Refining an antibody against a COX assembly protein

The target is a mitochondrial COX assembly protein, or possibly one domain of it, from Triparma laevis: MSSAADRKDTGRDGRLNYSNQAEHALRKELSEIAKTACKENSVALGDCARKEGILVVFKCRKEKDALNSCLNVFTNEKAFEEYKQKRALELSQK

The starting binder is an antibody Fv: VH: QVQLQESGPGLVEPSGTLSLTCAVSGGSIEGSYSWTWVRQTPGTGLEWIGEIQDSGSTKYNPSLKSRVTISVDKSKNQFSLKLSSVIAADTAAYYCARGLLFFNGFDYWGQGTLVTVSS VL: DIQMTQSPSSLSASVGDRVSITCRASQNVGSRLNWYQQKPGKAPKLLINAASYLRSGVPSRVSGSGSGTDFTLTISSLQSEDFATYYCQQDFYYPLTFGQGTKVEIK

Predicted structure:
């Protein structure tokens, strides 16, 4: 079916090509989504930083690692490629 | 933390309109979320009804599209479902849920409310 | 619409058993696959998103694997609180679709 699922870029390995400007915009969108998804981890790090002050680097490593791990779930390269594909599907659905 | 709570009539007459509201507490309805309705019919089966996104854009299950309206009231921190022209097959447990915009699963759910379509 | 097919539909197991539930998508959904646990009278609870990312508070005996069309949820040593119904769900294509469920019962 010539559904909205794919653009007509046959023969590719399933990856879609965007301009550098478009890719930058999509990465920014994905980053904002990731920040939303990981808001609780961000708040936890902020609370720890407020409590520990200049010792944050040593005292808040668990909170920092938890936040970074959460963000990576949404922004790693596999996730970004899937995001690009999903956004392309939505644009092709008229 | 964030909590979702469905409310609305549990009994709807055939051909009437099912109307539910989901109240969000412990967090703002605004943000990069999709606000979603899912139903579960007696026996088994979860069915995604649709969602409203932060832009106001809606996506509906094509099986229900002509009968479904999802809307948000930001001032009340609520979103709602209307399903028109109901039939017996619409008898189900109805859940509201929060998703992340464009992907991920539903991380917060309401408790569910049973809606029965019967005369 | 993407059909999500779970196997088995039900299983009986004892505490301590290793159980695996499979989910097959009718089309490639990449890693956009979520797993839920549901107990009677309760809403589903998200266990895993993105095929393998374990949600906070979910015990490490629960794991997910797979990509594309074939996915597996594994509980390495079944506990009494794991008796429930499990659902997979894809979030790549609209409409979002769920598997029919797998009921895990005590033997």
């Amino acid at each position: 079916m010539s559904s909205a699922a794919d653009r007509k870029d046959t023969g590719r390995d399933g990856r879609l090509n965007y301009s550098n400007q478009a890719e930058h915009a999509l990465r920014k969108e994905l980053s904002e989504i990731a920040k939303t998804a990981c808001k609780e981890n961000s708040v936890a790090l902020g609370d720890c930083a407020r409590k520990e002050g200049i010792l944050v680097v040593f005292k808040c490593r668990k909170e920092k690692d938890a936040l970074n791990s959460c963000l990576n779930v949404f922004t790693n390269e596999k996730a970004f490629e899937e995001y690009k594909q999903k956004r392309a599907l939505e644009l092709s659905q008229k | 933390q964030v909590q979702l709570q469905e409310s609305g009539p549990g009994l709807v007459e055939p051909s009437g309109t099912l109307s539910l509201t989901c109240a969000v507490s412990g967090g703002s309805i605004e943000g990069s979320y999709s606000w979603t309705w899912v139903r579960q019919t007696p026996g088994t089966g979860l069915e995604w009804i649709g969602e409203i996104q932060d832009s106001g854009s809606t996506k509906y299950n094509p099986s229900l599209k002509s009968r479904v309206t999802i809307s948000v009231d930001k001032s009340k921190n609520q979103f709602s479902l209307k399903l028109s022209s109901v039939i017996a097959a619409d008898t189900a447990a109805y859940y509201c849920a929060r998703g992340l915009l464009f992907f991920n699963g539903f991380d917060y759910w309401g408790q569910g409310t049973l809606v029965t379509v019967s005369s | 619409d993407i059909q999500m097919t779970q196997s088995p539909s039900s299983l009986s197991a004892s505490v301590g058993d290793r159980v695996s539930i499979t989910c097959r998508a009718s089309q490639n959904v990449g890693s956009r696959l979520n797993w839920y646990q549901q107990k009677p009278g309760k809403a589903p609870k998200l266990l895993i998103n993105a095929a393998s990312y374990l949600r906070s508070g979910v015990p490490s005996r629960v794991s997910g694997s797979g990509s594309g069309t074939d996915f597996t949820l594994t509980i390495s040593s079944l506990q009494s609180e794991d008796f429930a119904t499990y659902y997979c769900q894809q979030d790549f294509y609209y409409p979002l679709t769920f598997g029919q469920g797998t009921k895990v019962e005590i033997k």

Numbering runs sequentially along each chain. Binder positions are marked heavy or light, and unmarked residues belong to the target. The site is helical, with hydrophobic residues such as L30, I33, V73 and F74 alongside charged E82, K86 and E90. All structures and effects on binding here are computed, not measured. Each candidate is built on, and compared with, the best design so far, the incumbent.

The first candidate, heavy F102D with light S31V, is predicted to weaken binding sharply. In CDR-H3, heavy F102 rests against Y83, R87 and E90. Aspartate forms a salt bridge with K86 but gives up packing on R87 and E90, and sits near E90's negative charge. In CDR-L1, valine lacks the hydroxyl that light S31 uses to hydrogen bond with E82. Either change could be responsible.

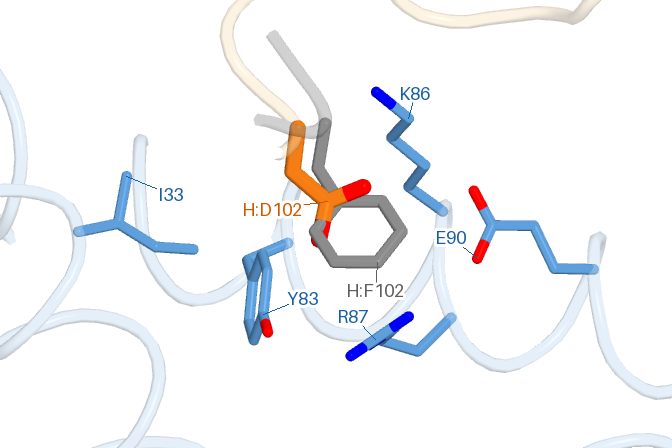
Heavy F102D near Y83, K86, R87 and E90, with the old side chain gray, the new one orange and target residues blue. These views use one predicted model apiece and draw its polar contacts as dashes; only those that persist from model to model count as bonds in the text.

Heavy N104F with light S31Y underperforms badly in silico. Heavy N104 has no stable target contact to lose, whereas light S31 bonds to E82. The candidate cannot be placed reliably on the target, so what the two rings do is unknown.

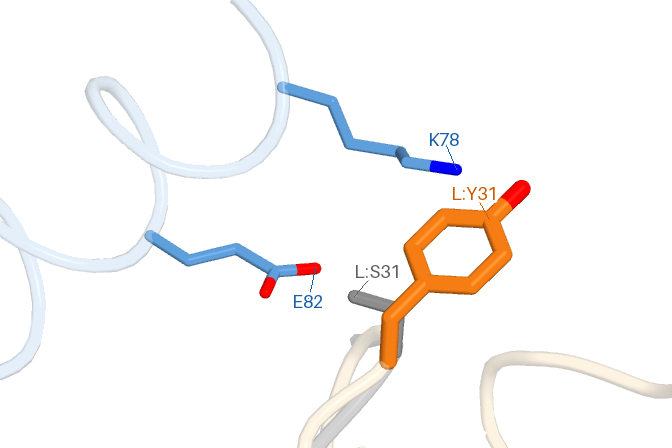
Light S31Y with target K78 and E82.

Heavy Q53R with heavy L100Y is predicted to boost binding and becomes the incumbent. In CDR-H2, the glutamine has no lasting contact, while the longer, positive arginine makes a salt bridge with E90. Heavy Y100 keeps leucine's packing on T36 and A37 but leaves I33 and F74, and neighboring heavy L101 now meets I33. This comparison cannot divide the credit.

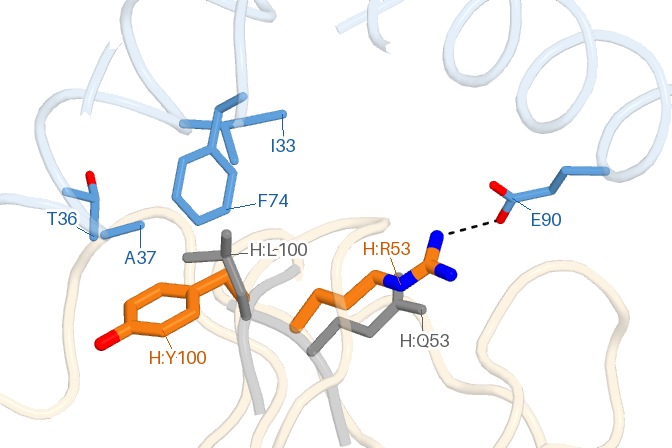
Heavy L100Y and Q53R with target I33, T36, A37, F74 and E90.

Pairing heavy F102P with light S31A is predicted to diminish binding greatly. Proline touches I33, Y83 and K86 but misses R87 and E90, both within phenylalanine's reach. Alanine keeps the backbone hydrogen bond to E82 and loses the side-chain one. Both losses plausibly matter.

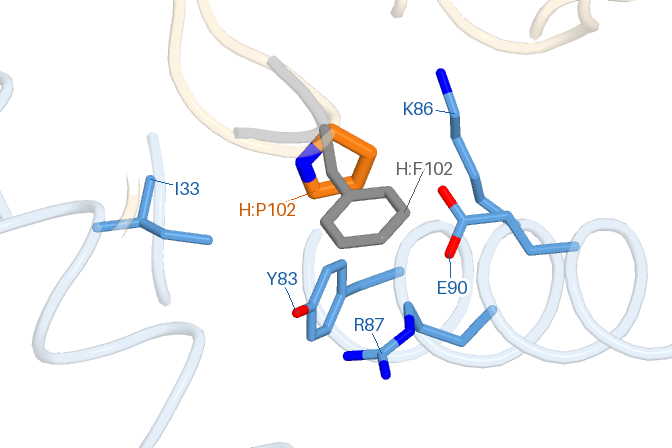
Heavy F102P among target I33, Y83, K86, R87 and E90.

On its own, heavy R53Y underperforms in silico. The salt bridge to E90 disappears and tyrosine finds no steady partner, suggesting that arginine's positive charge is useful here.

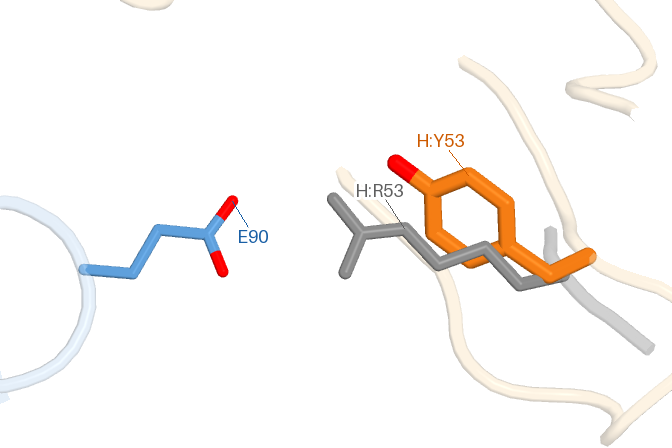
Heavy R53Y beside target E90.

Heavy F102Y with light F92L is predicted to strengthen binding, and both replacements are carried forward. Tyrosine preserves the ring's packing on Y83, K86, R87 and E90, trading a backbone hydrogen bond to K86 for a hydrogen bond to E90. In CDR-L3, leucine retains Q85 but lets go of E82, K86 and L89. Nearby, heavy N104 and light Y94 engage K86, while light R32 loses its salt bridge to E82. The added hydroxyl is an appealing explanation, but it is not tested alone.

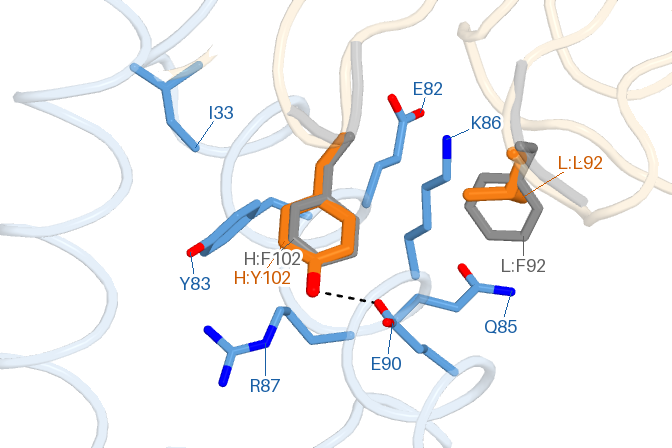
Heavy F102Y and light F92L with target E82, Y83, Q85, K86, R87 and E90.

Heavy L101V with light Y53L falls far behind in silico. Valine still touches I33, as leucine does. In CDR-L2, light Y53 lies against C70 and V73, and its replacement reaches only V73. Smaller side chains may cover these hydrophobic spots less well, though the contact changes are modest for such a drop.

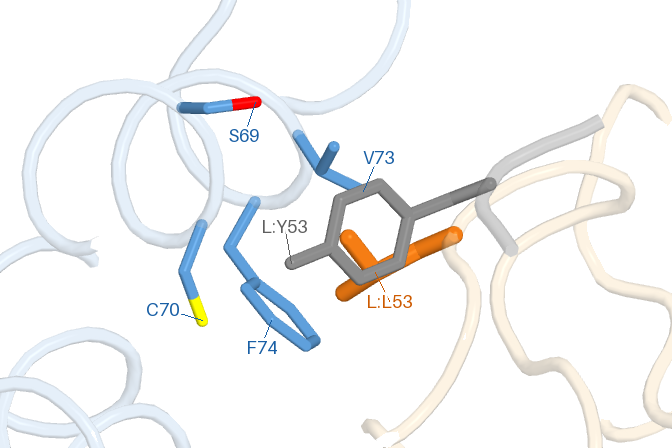
Light Y53L near target S69, C70, V73 and F74.

Light S31V with light R32K is predicted to weaken binding severely. Both original residues contact E82, and the serine also touches K78. Lysine keeps the positive charge, but valine removes the hydroxyl. With no trustworthy pose, the new contacts cannot be read.

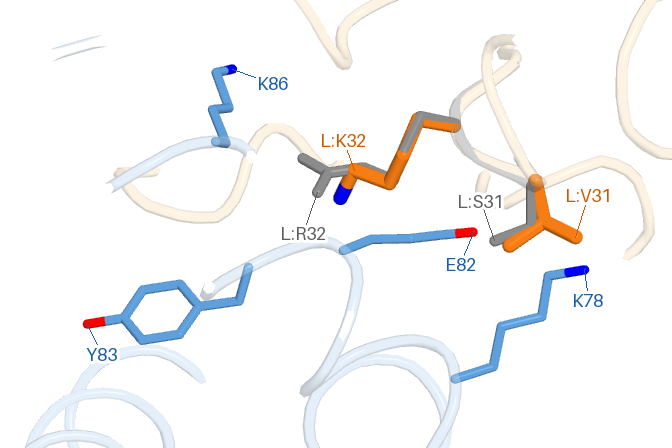
Light S31V and R32K, laid onto the earlier design's pose, near target K78, E82, Y83 and K86.

Heavy Y100W with light L92Y underperforms in silico. Tryptophan keeps A37 and swaps T36 for F74. Light Y92 adds E82 and K86 to the Q85 contact, and light R32 regains its salt bridge, while heavy Y102 stops packing on K86 and heavy F103 leaves I33. The larger rings may disturb their neighbors.

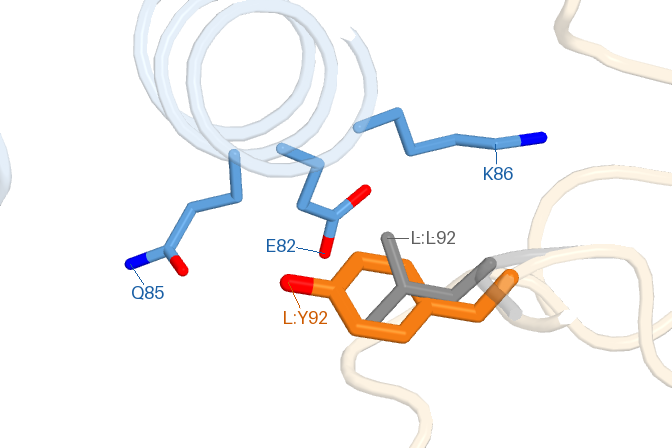
Light L92Y with target E82, Q85 and K86.

Reverting one position, heavy Y100L, is predicted to diminish binding. Leucine adds I33 and F74 to the T36 and A37 contacts, but heavy S32 and heavy L101 both lose I33. Tyrosine is therefore favored here, perhaps because it lets the surrounding residues settle better.

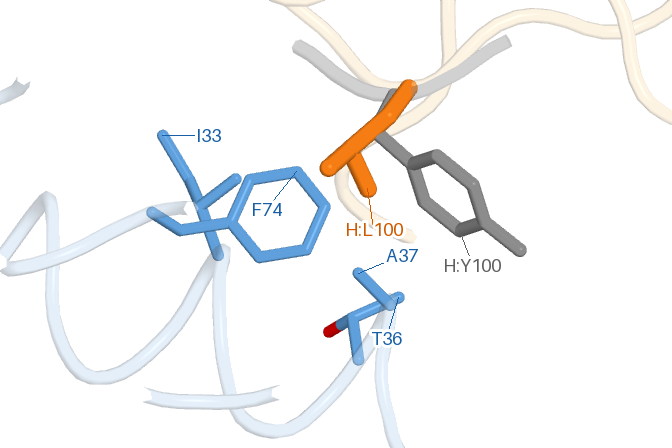
Heavy Y100L with target I33, T36, A37 and F74.

With heavy N104G and light S31N, the candidate underperforms by a wide margin in silico. The incumbent's heavy N104 hydrogen bonds to K86 and its light S31 to E82, and here no dependable pose emerges. Every replacement of that serine so far accompanies a large loss, hinting that its small hydroxyl side chain suits E82, although each comes with another change.

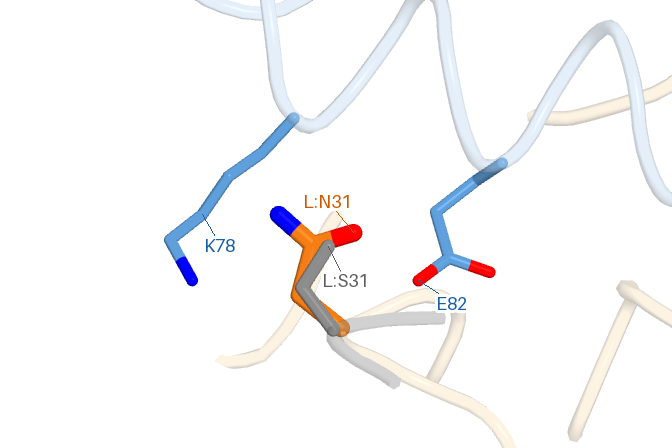
Light S31N near target K78 and E82.

Light G30R with light N49D is predicted to weaken binding markedly. Glycine only grazes K78 and E82, whereas arginine packs on E82 and Q85 and hydrogen bonds to Q85. In the framework, aspartate loses asparagine's faint touch on V73. The contacts do not explain the drop, though losing glycine's flexibility or putting charge near a hydrophobic patch could be costly.

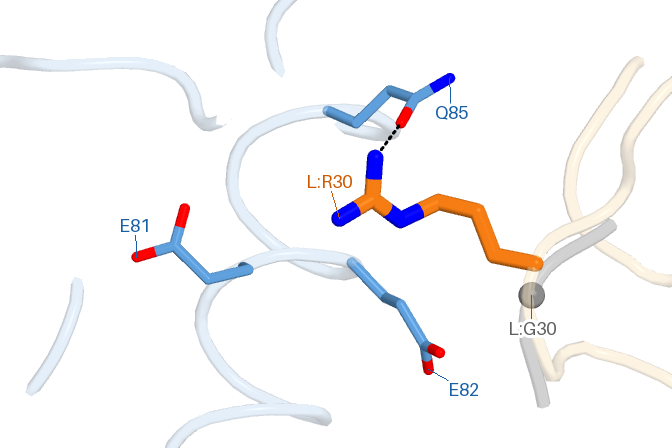
Light G30R with target E81, E82 and Q85.

Heavy S32Y outperforms in silico and takes over as the incumbent. In CDR-H1, the serine touches I33 and T36, and tyrosine keeps both while extending to E32. The ring probably helps by covering more of this helix.

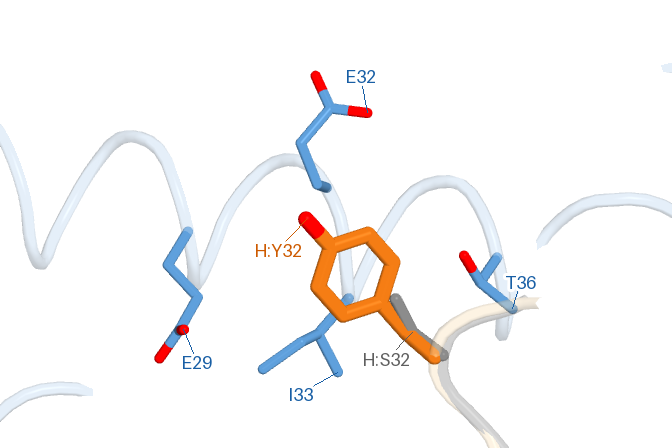
Heavy S32Y with target E29, E32, I33 and T36.

Heavy K59N leaves predicted binding essentially unchanged and is not kept. Lysine only brushes E90 and Q93, while asparagine packs against E90 and hydrogen bonds to it. With heavy R53 and Y102 already there, another partner may add little.

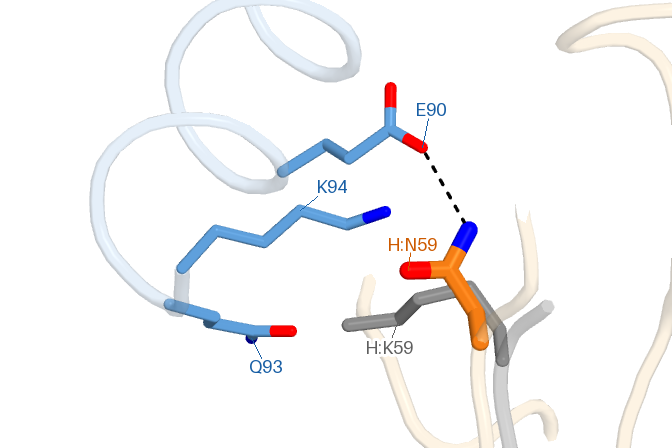
Heavy K59N near target E90, Q93 and K94.

Light Y53F with light L96R is predicted to diminish binding substantially. Phenylalanine preserves tyrosine's packing on C70 and V73. Arginine places a positive charge near K86, which leucine scarcely touches, and heavy N104 loses its hydrogen bond to that lysine. Repulsion is the likelier culprit, though the missing hydroxyl cannot be excluded.

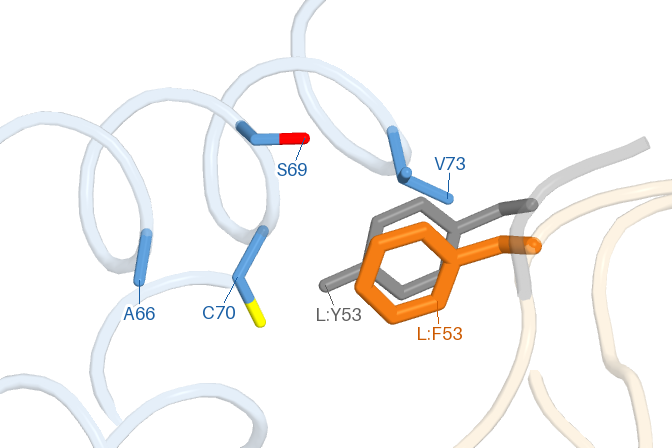
Light Y53F with target A66, S69, C70 and V73.

The best design carries heavy S32Y, Q53R, L100Y and F102Y plus light F92L, and is predicted to bind far more strongly than the start, with a confidently modelled interface: VH: QVQLQESGPGLVEPSGTLSLTCAVSGGSIEGYYSWTWVRQTPGTGLEWIGEIRDSGSTKYNPSLKSRVTISVDKSKNQFSLKLSSVIAADTAAYYCARGYLYFNGFDYWGQGTLVTVSS VL: DIQMTQSPSSLSASVGDRVSITCRASQNVGSRLNWYQQKPGKAPKLLINAASYLRSGVPSRVSGSGSGTDFTLTISSLQSEDFATYYCQQDLYYPLTFGQGTKVEIK

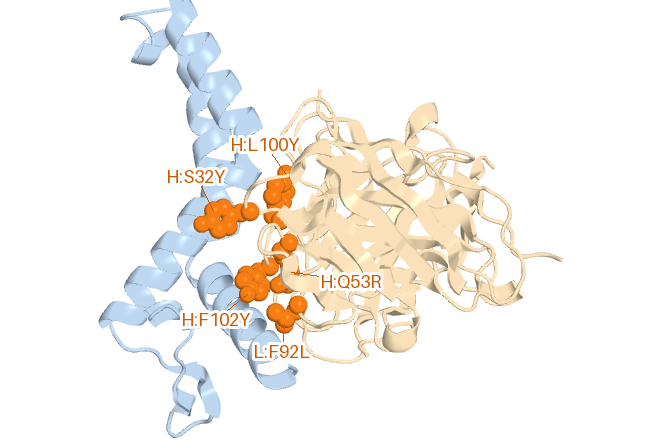
The final complex, with the target pale blue, the binder pale orange and side chains that differ from the start as orange spheres.

For this target, the predictions favor tyrosines at heavy 32 and 100, covering the helix from E32 to A37, and arginine at heavy 53 facing E90. Those preferences have support from single replacements. Paired replacements point, less firmly, to an aromatic ring at heavy 102 across Y83, K86, R87 and E90, ideally tyrosine, and to serine at light 31 against E82. The best design also keeps heavy L101 on I33, light Y53 on C70 and V73, light L92 on E82 and Q85, and heavy N104 bonded to K86. Heavy F103, never varied, covers L30, I33, F74 and Y83.

The predictions argue against stripping the ring from heavy 102, replacing light S31 or adding positive charge at light 96 beside K86. Extra contacts alone are no reason to keep a replacement, since several candidates gain them and still lose in silico.